The target is thioredoxin from Clostridia.

Target sequence: MAIITVTEQNYEAIVLKAERPVLVDFWAPWCGYCRRIAPALEKVAEQREGDLVVAKINADEEPELLRKNGVELLPTLKLFRNGESKGQIVAPGTKAEIDAFIQESLGG

Starting binder: QSEKEKEYEVLKSLEKDLPKMSSKEAKKAFKKNEKALENLAKKSPEAEEIAKDAIDYAEEEKDISENGIKTFAFQLKQFLKLLQ

A model of the two together, with the target as the first chain:
Amino acid sequence: MAIITVTEQNYEAIVLKAERPVLVDFWAPWCGYCRRIAPALEKVAEQREGDLVVAKINADEEPELLRKNGVELLPTLKLFRNGESKGQIVAPGTKAEIDAFIQESLGG
Amino acid sequence: QSEKEKEYEVLKSLEKDLPKMSSKEAKKAFKKNEKALENLAKKSPEAEEIAKDAIDYAEEEKDISENGIKTFAFQLKQFLKLLQ
């Protein structure tokens, strides 16, 4: 499943009103740490198709969404469930860290 | 004072000042310090990524966000701590 691009226009529908948990990647194009985890996020989106939505928000294009979510450093991943942030992880470096974050945030 | 110590001090000053800079100011600072960044790149693969991002950004026409500038400064700060 492709990672969904989120903007101010679709943020509510894609992230806040989703029926499934949403993992949101706050990123920027020139950010090296962001590029390093992009393949891992693609794999997560593929592996969890059907039970987790993966989305991304470009910090350079959506500064208000970062402000609303209290995001300072990139990449930051947040997990949303039922319209609420269930946790965040700042600058994860590996798929294992991302997988652990998802499991911890979902209680399991 | 060795040339490497001077380059370290330049980069340390850069990481401290970057969070206060606009996108345009940051691009100018990266260009001004291009040689120090290139020398930094030789220290490790992580340092190479940091330097490459700064050099690539200095050439980029589009602006970066404040979050992006702060992220770069944080990455540089973390690496410079390893050189102490």

All structures and binding effects described here come from computation, not from measurement.

## Mutant 1: D53E

Briefly, what does D53E do to predicted binding? It impairs it. In the starting design, our current lead, D53 on helix 3 forms a salt bridge with target R35 and hydrogen-bonds to the backbone of target G32. Glutamate keeps the charge, yet the mutant cannot be placed reliably on the target. Its extra methylene may carry the acid past its partners.

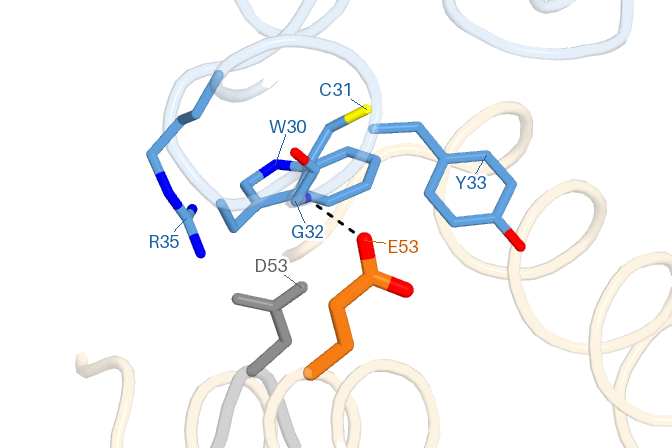
D53E near target W30, G32 and R35, with the old side chain gray, the new one orange and target residues blue. Here and below, any dashes link polar atoms that lie close in one sampled model; the text counts only contacts that most of the models share.

## Mutant 2: F72E

Should we expect F72E to leave binding intact or change it? The prediction is a change for the worse, with no dependable binding mode. Binder F72, on helix 4, has no steady target contact, so lost contacts do not explain this. Replacing an aromatic ring with a charge may disturb the binder's own packing.

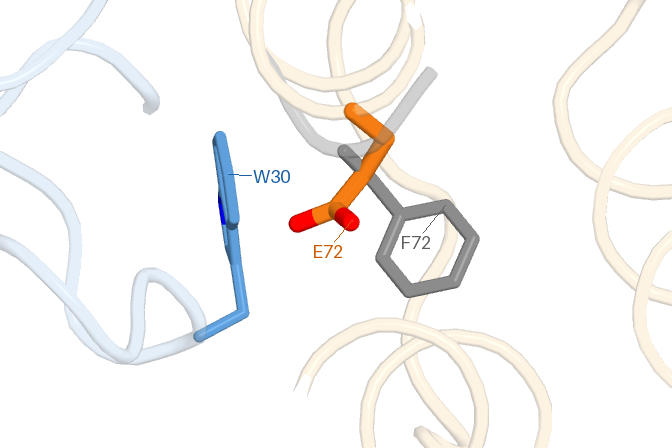
F72E, shown with target W30.

## Mutant 3: I69V

Imagine the current lead with only I69V changed: how would its affinity compare? It is predicted to be roughly the same. Neither side chain at this helix 4 position holds a target contact, and valine stays hydrophobic and branched. Elsewhere, binder F74 gains packing against target A91, while binder S65 loses its hydrogen bond to target D60. The swap is not kept.

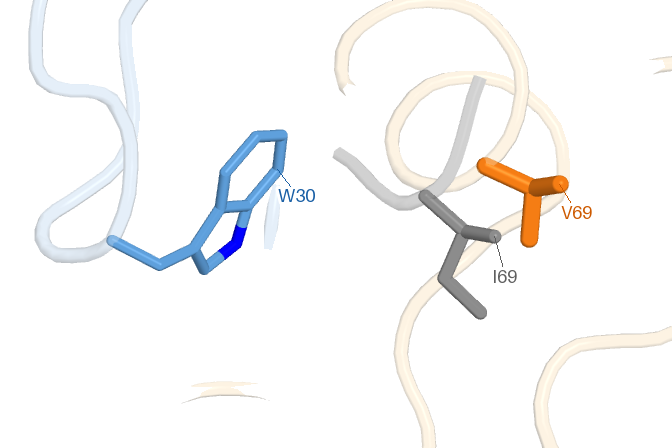
I69V, shown with target W30.

## Mutant 4: N67K

What does N67K mean for binding? It weakens predicted binding. On helix 4, binder N67 rests against target L66 and L74 and hydrogen-bonds to the backbone of target V71 and E72. With lysine, the modelled complex becomes uncertain. A long, charged chain probably cannot replace a compact amide in this niche.

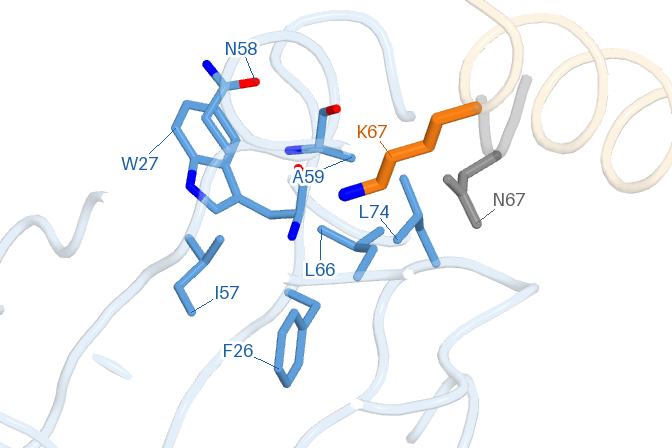
N67K overlaid on the earlier design's pose, near target F26, W27, A59, L66 and L74.

## Mutant 5: S65K

Does S65K preserve binding or alter it? Predicted binding becomes far worse, and no clear pose emerges. Binder S65, in the loop before helix 4, hydrogen-bonds to target D60. Lysine might seem a natural partner for aspartate, but the site probably needs a small hydroxyl at close range.

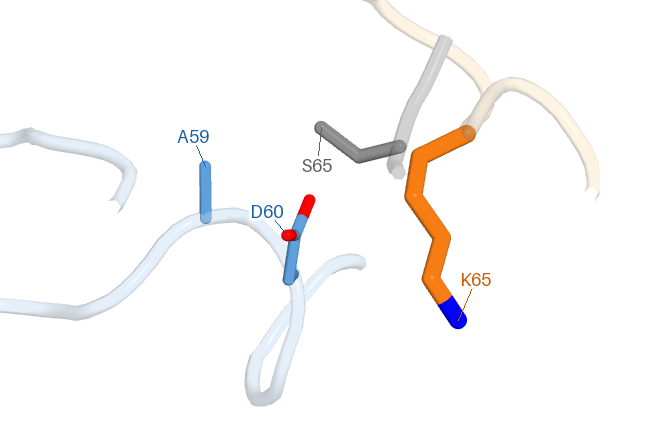
S65K beside target A59 and D60.

## Mutant 6: E46R

How would a version differing only by E46R compare in affinity? It is predicted to be lower. Binder E46, on helix 3, hydrogen-bonds to target Y33, whereas the arginine mutant has no trustworthy placement. This particular design may depend on that bond. The starting design remains the current lead.

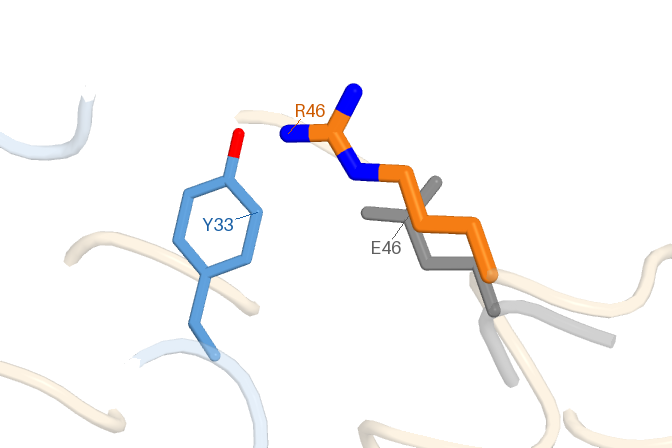
E46R beside target Y33.

## Mutant 7: E34K, D56N and G68S

What do E34K, D56N and G68S together do to predicted binding? They improve it, and all three are carried forward. Binder G68 on helix 4 only grazes target W30, but serine adds a hydroxyl that hydrogen-bonds to target D60. On helix 3, D56 has no steady contact, while N56 lies against target W30, as binder D53 now does too. Position 34 on helix 2 makes no lasting contact either way. The new contacts plausibly help, but no single swap can take the credit.

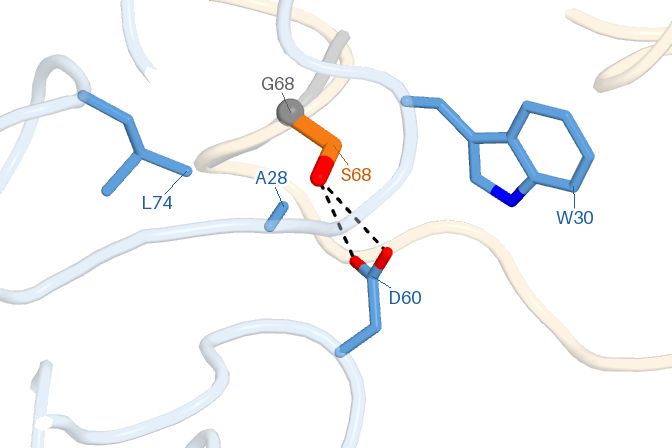
G68S among target A28, W30, D60 and L74.

## Mutant 8: E46P

Should binding stay intact with E46P? No, it is predicted to worsen. In the current lead, binder E46 packs against target R36 and forms a salt bridge with it; proline hardly reaches it. Binder D53 gains a hydrogen bond to the backbone of target G32, but binder Q75 loses its bonds to the backbone of target G32 and Y33. Proline's rigid ring may shift helix 3, so the lost charge need not be the cause.

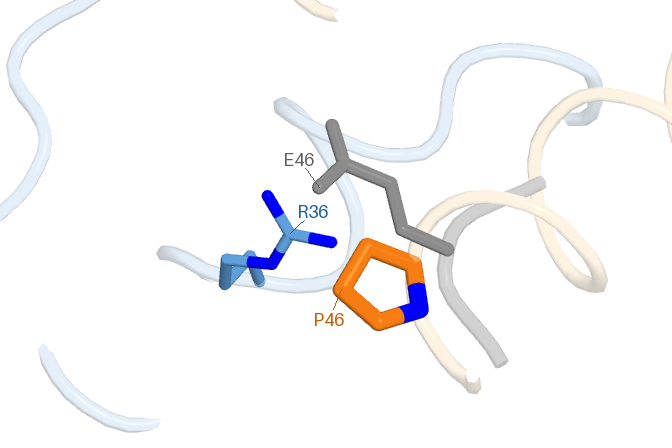
E46P beside target R36.

## Mutant 9: E49K

Picture the current lead with E49K: how does affinity compare? The computed affinity is lower. Binder E49, on helix 3, packs against target R35 and forms salt bridges with target R35 and R36. Lysine instead puts a positive charge near R36, and binder Q75 again loses its bonds to the target backbone. Trading attraction for repulsion is the likely cost.

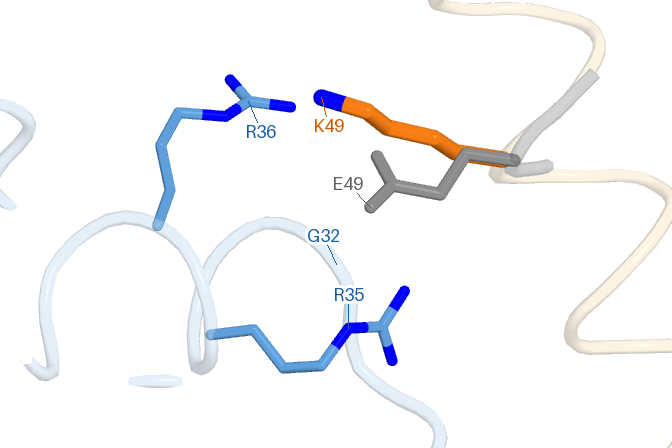
E49K near target G32, R35 and R36.

## Mutant 10: D53N

In short, how does D53N affect binding? It impairs it in the prediction. Asparagine keeps aspartate's packing against target W30 and adds a hydrogen bond to that residue's backbone, but gives up the salt bridge to target R35. Binder T71 gains contact with target W30, while binder F74 leaves target Y33 and binder Q75 loses its bonds to the target backbone. Together with D53E, this suggests that both charge and length matter here.

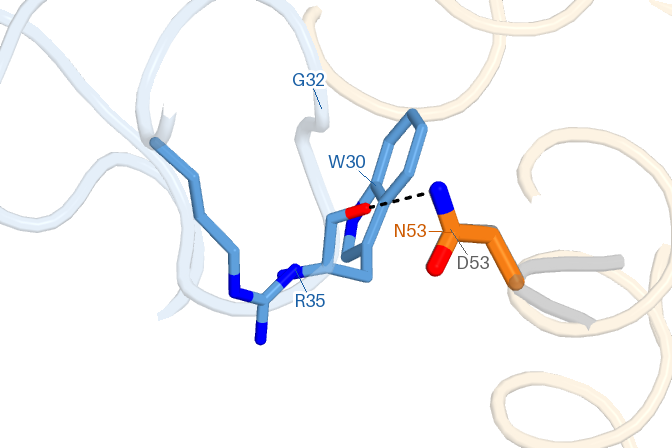
D53N near target W30, G32 and R35.

## Mutant 11: E46R

Would E46R, made on the current lead, change binding? It is predicted to leave it about intact, although a like charge replaces the packing and salt bridge at target R36. The contacts do not explain this tolerance. The same swap hurts the starting design, so the interface may now be better supported elsewhere. The current lead keeps E46.

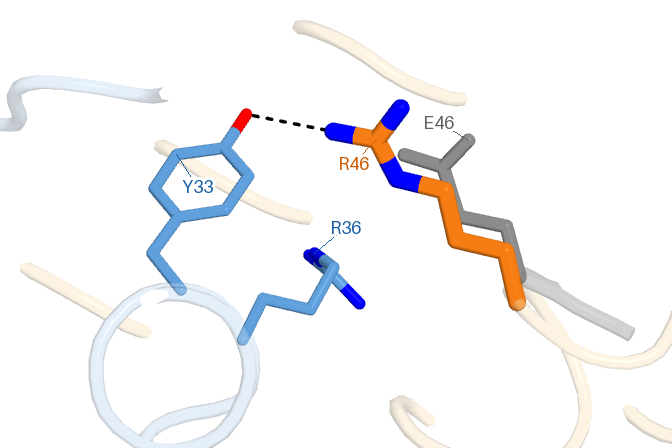
E46R near target Y33 and R36.

## Mutant 12: E49R, S68Q and F74L

How would affinity compare with E49R, S68Q and F74L combined? It is predicted to be far lower, with no reliable pose. Arginine replaces the acid paired with target R35 and R36, glutamine lengthens the side chain bonded to target D60, and leucine removes the helix 4 ring resting on target Y33 and L73. Each could contribute. E49K makes the charge reversal a suspect, but the effects cannot be separated.

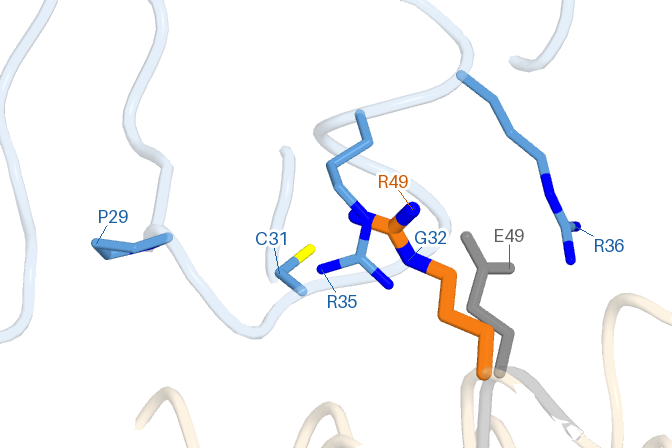
E49R overlaid on the earlier design's pose, near target G32, R35 and R36.

## Mutant 13: S65D

What is the effect of S65D? Predicted binding is severely impaired, and the binder's placement becomes doubtful. Binder S65 nestles against target D60, hydrogen-bonding through both backbone and side chain. Aspartate would set one acid against another. Since lysine also fares badly, the site seems to want a small, neutral donor.

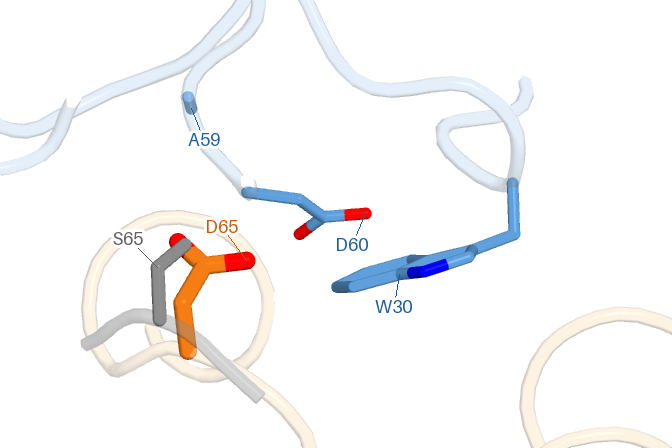
S65D near target W30, A59 and D60.

## Mutant 14: T71Y

Should we expect binding to hold or change with T71Y? The predicted change is much for the worse, with no convincing complex. Binder T71, on helix 4, packs against target L74 and hydrogen-bonds to its backbone. Tyrosine also has a hydroxyl, but at the far end of a ring that is probably too bulky here.

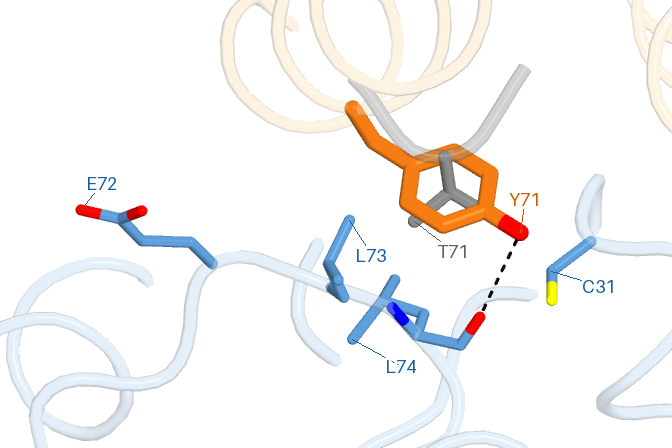
T71Y near target C31, E72, L73 and L74.

## Mutant 15: E48R

Suppose E48R is the only difference: how does affinity compare? It is predicted to be far higher, and this mutant becomes the current lead. Neither residue at this helix 3 position steadily touches the target, so contacts offer no explanation. Arginine might stabilize the binder by easing repulsion along an acid-rich helix.

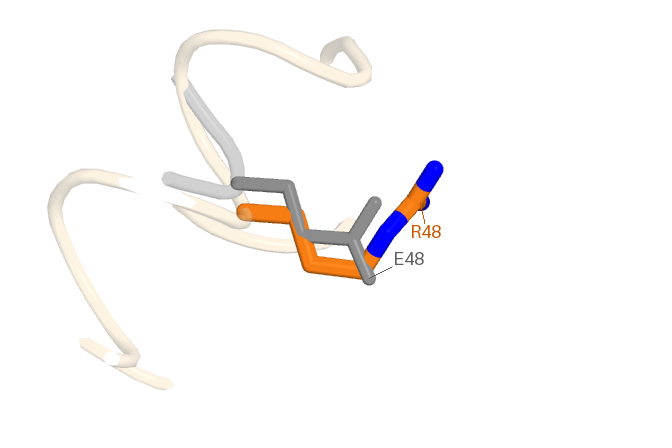
E48R, with no target residue close enough to draw.

## Mutant 16: S13G

Briefly, what does S13G do to predicted binding? It improves it, and the swap is kept. Binder position 13, on helix 1, has no steady target contact before or after. Elsewhere, new hydrogen bonds join binder Y57 to target D60 and binder E60 to target W30, while binder Q75 loses its bonds to the backbone of target G32 and Y33. Glycine may let the helices settle differently, but the link is unclear.

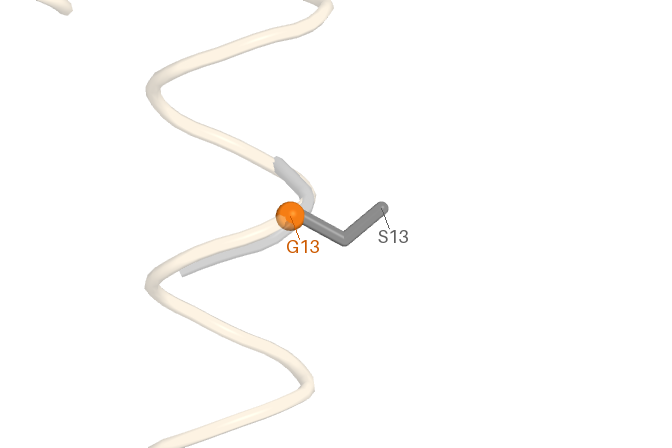
S13G, with no target residue close enough to draw.

## What this target wants

The best design carries S13G, E34K, E48R, D56N and G68S. It is predicted to bind far better than the start, with a confidently modelled interface.

Final binder: QSEKEKEYEVLKGLEKDLPKMSSKEAKKAFKKNKKALENLAKKSPEAREIAKDAINYAEEEKDISENSIKTFAFQLKQFLKLLQ

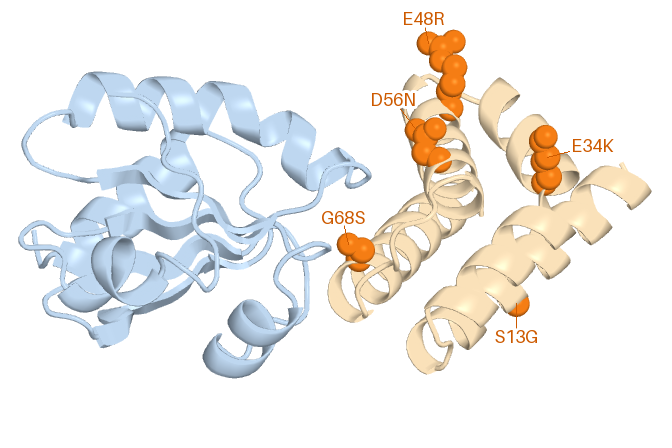
The final complex, with the target pale blue, the binder pale orange and side chains that differ from the start as orange spheres.

On helix 3, the predictions favor acids facing target R35 and R36: glutamate at binder position 49 and, specifically, aspartate at 53. Binder E46 matters less consistently. Target W30 is surrounded by binder D53, N56, Y57 and E60, and binder K62 pairs with target E61.

Target D60 appears to want neutral hydroxyls, supplied by binder S65, S68 and Y57. Around target L74, the predictions favor compact polar side chains that both pack and bond to the target backbone, as binder N67 and T71 do. The ring of binder F74 and the side chain of Q75 cover target Y33, though neither is changed on its own.

The predictions argue against a positive charge at binder position 49, either charge at 65, long or bulky replacements at 67 and 71, proline at 46, and an acid in place of F72. They also favor looking beyond the interface, since binder R48 and G13 help without steady target contacts.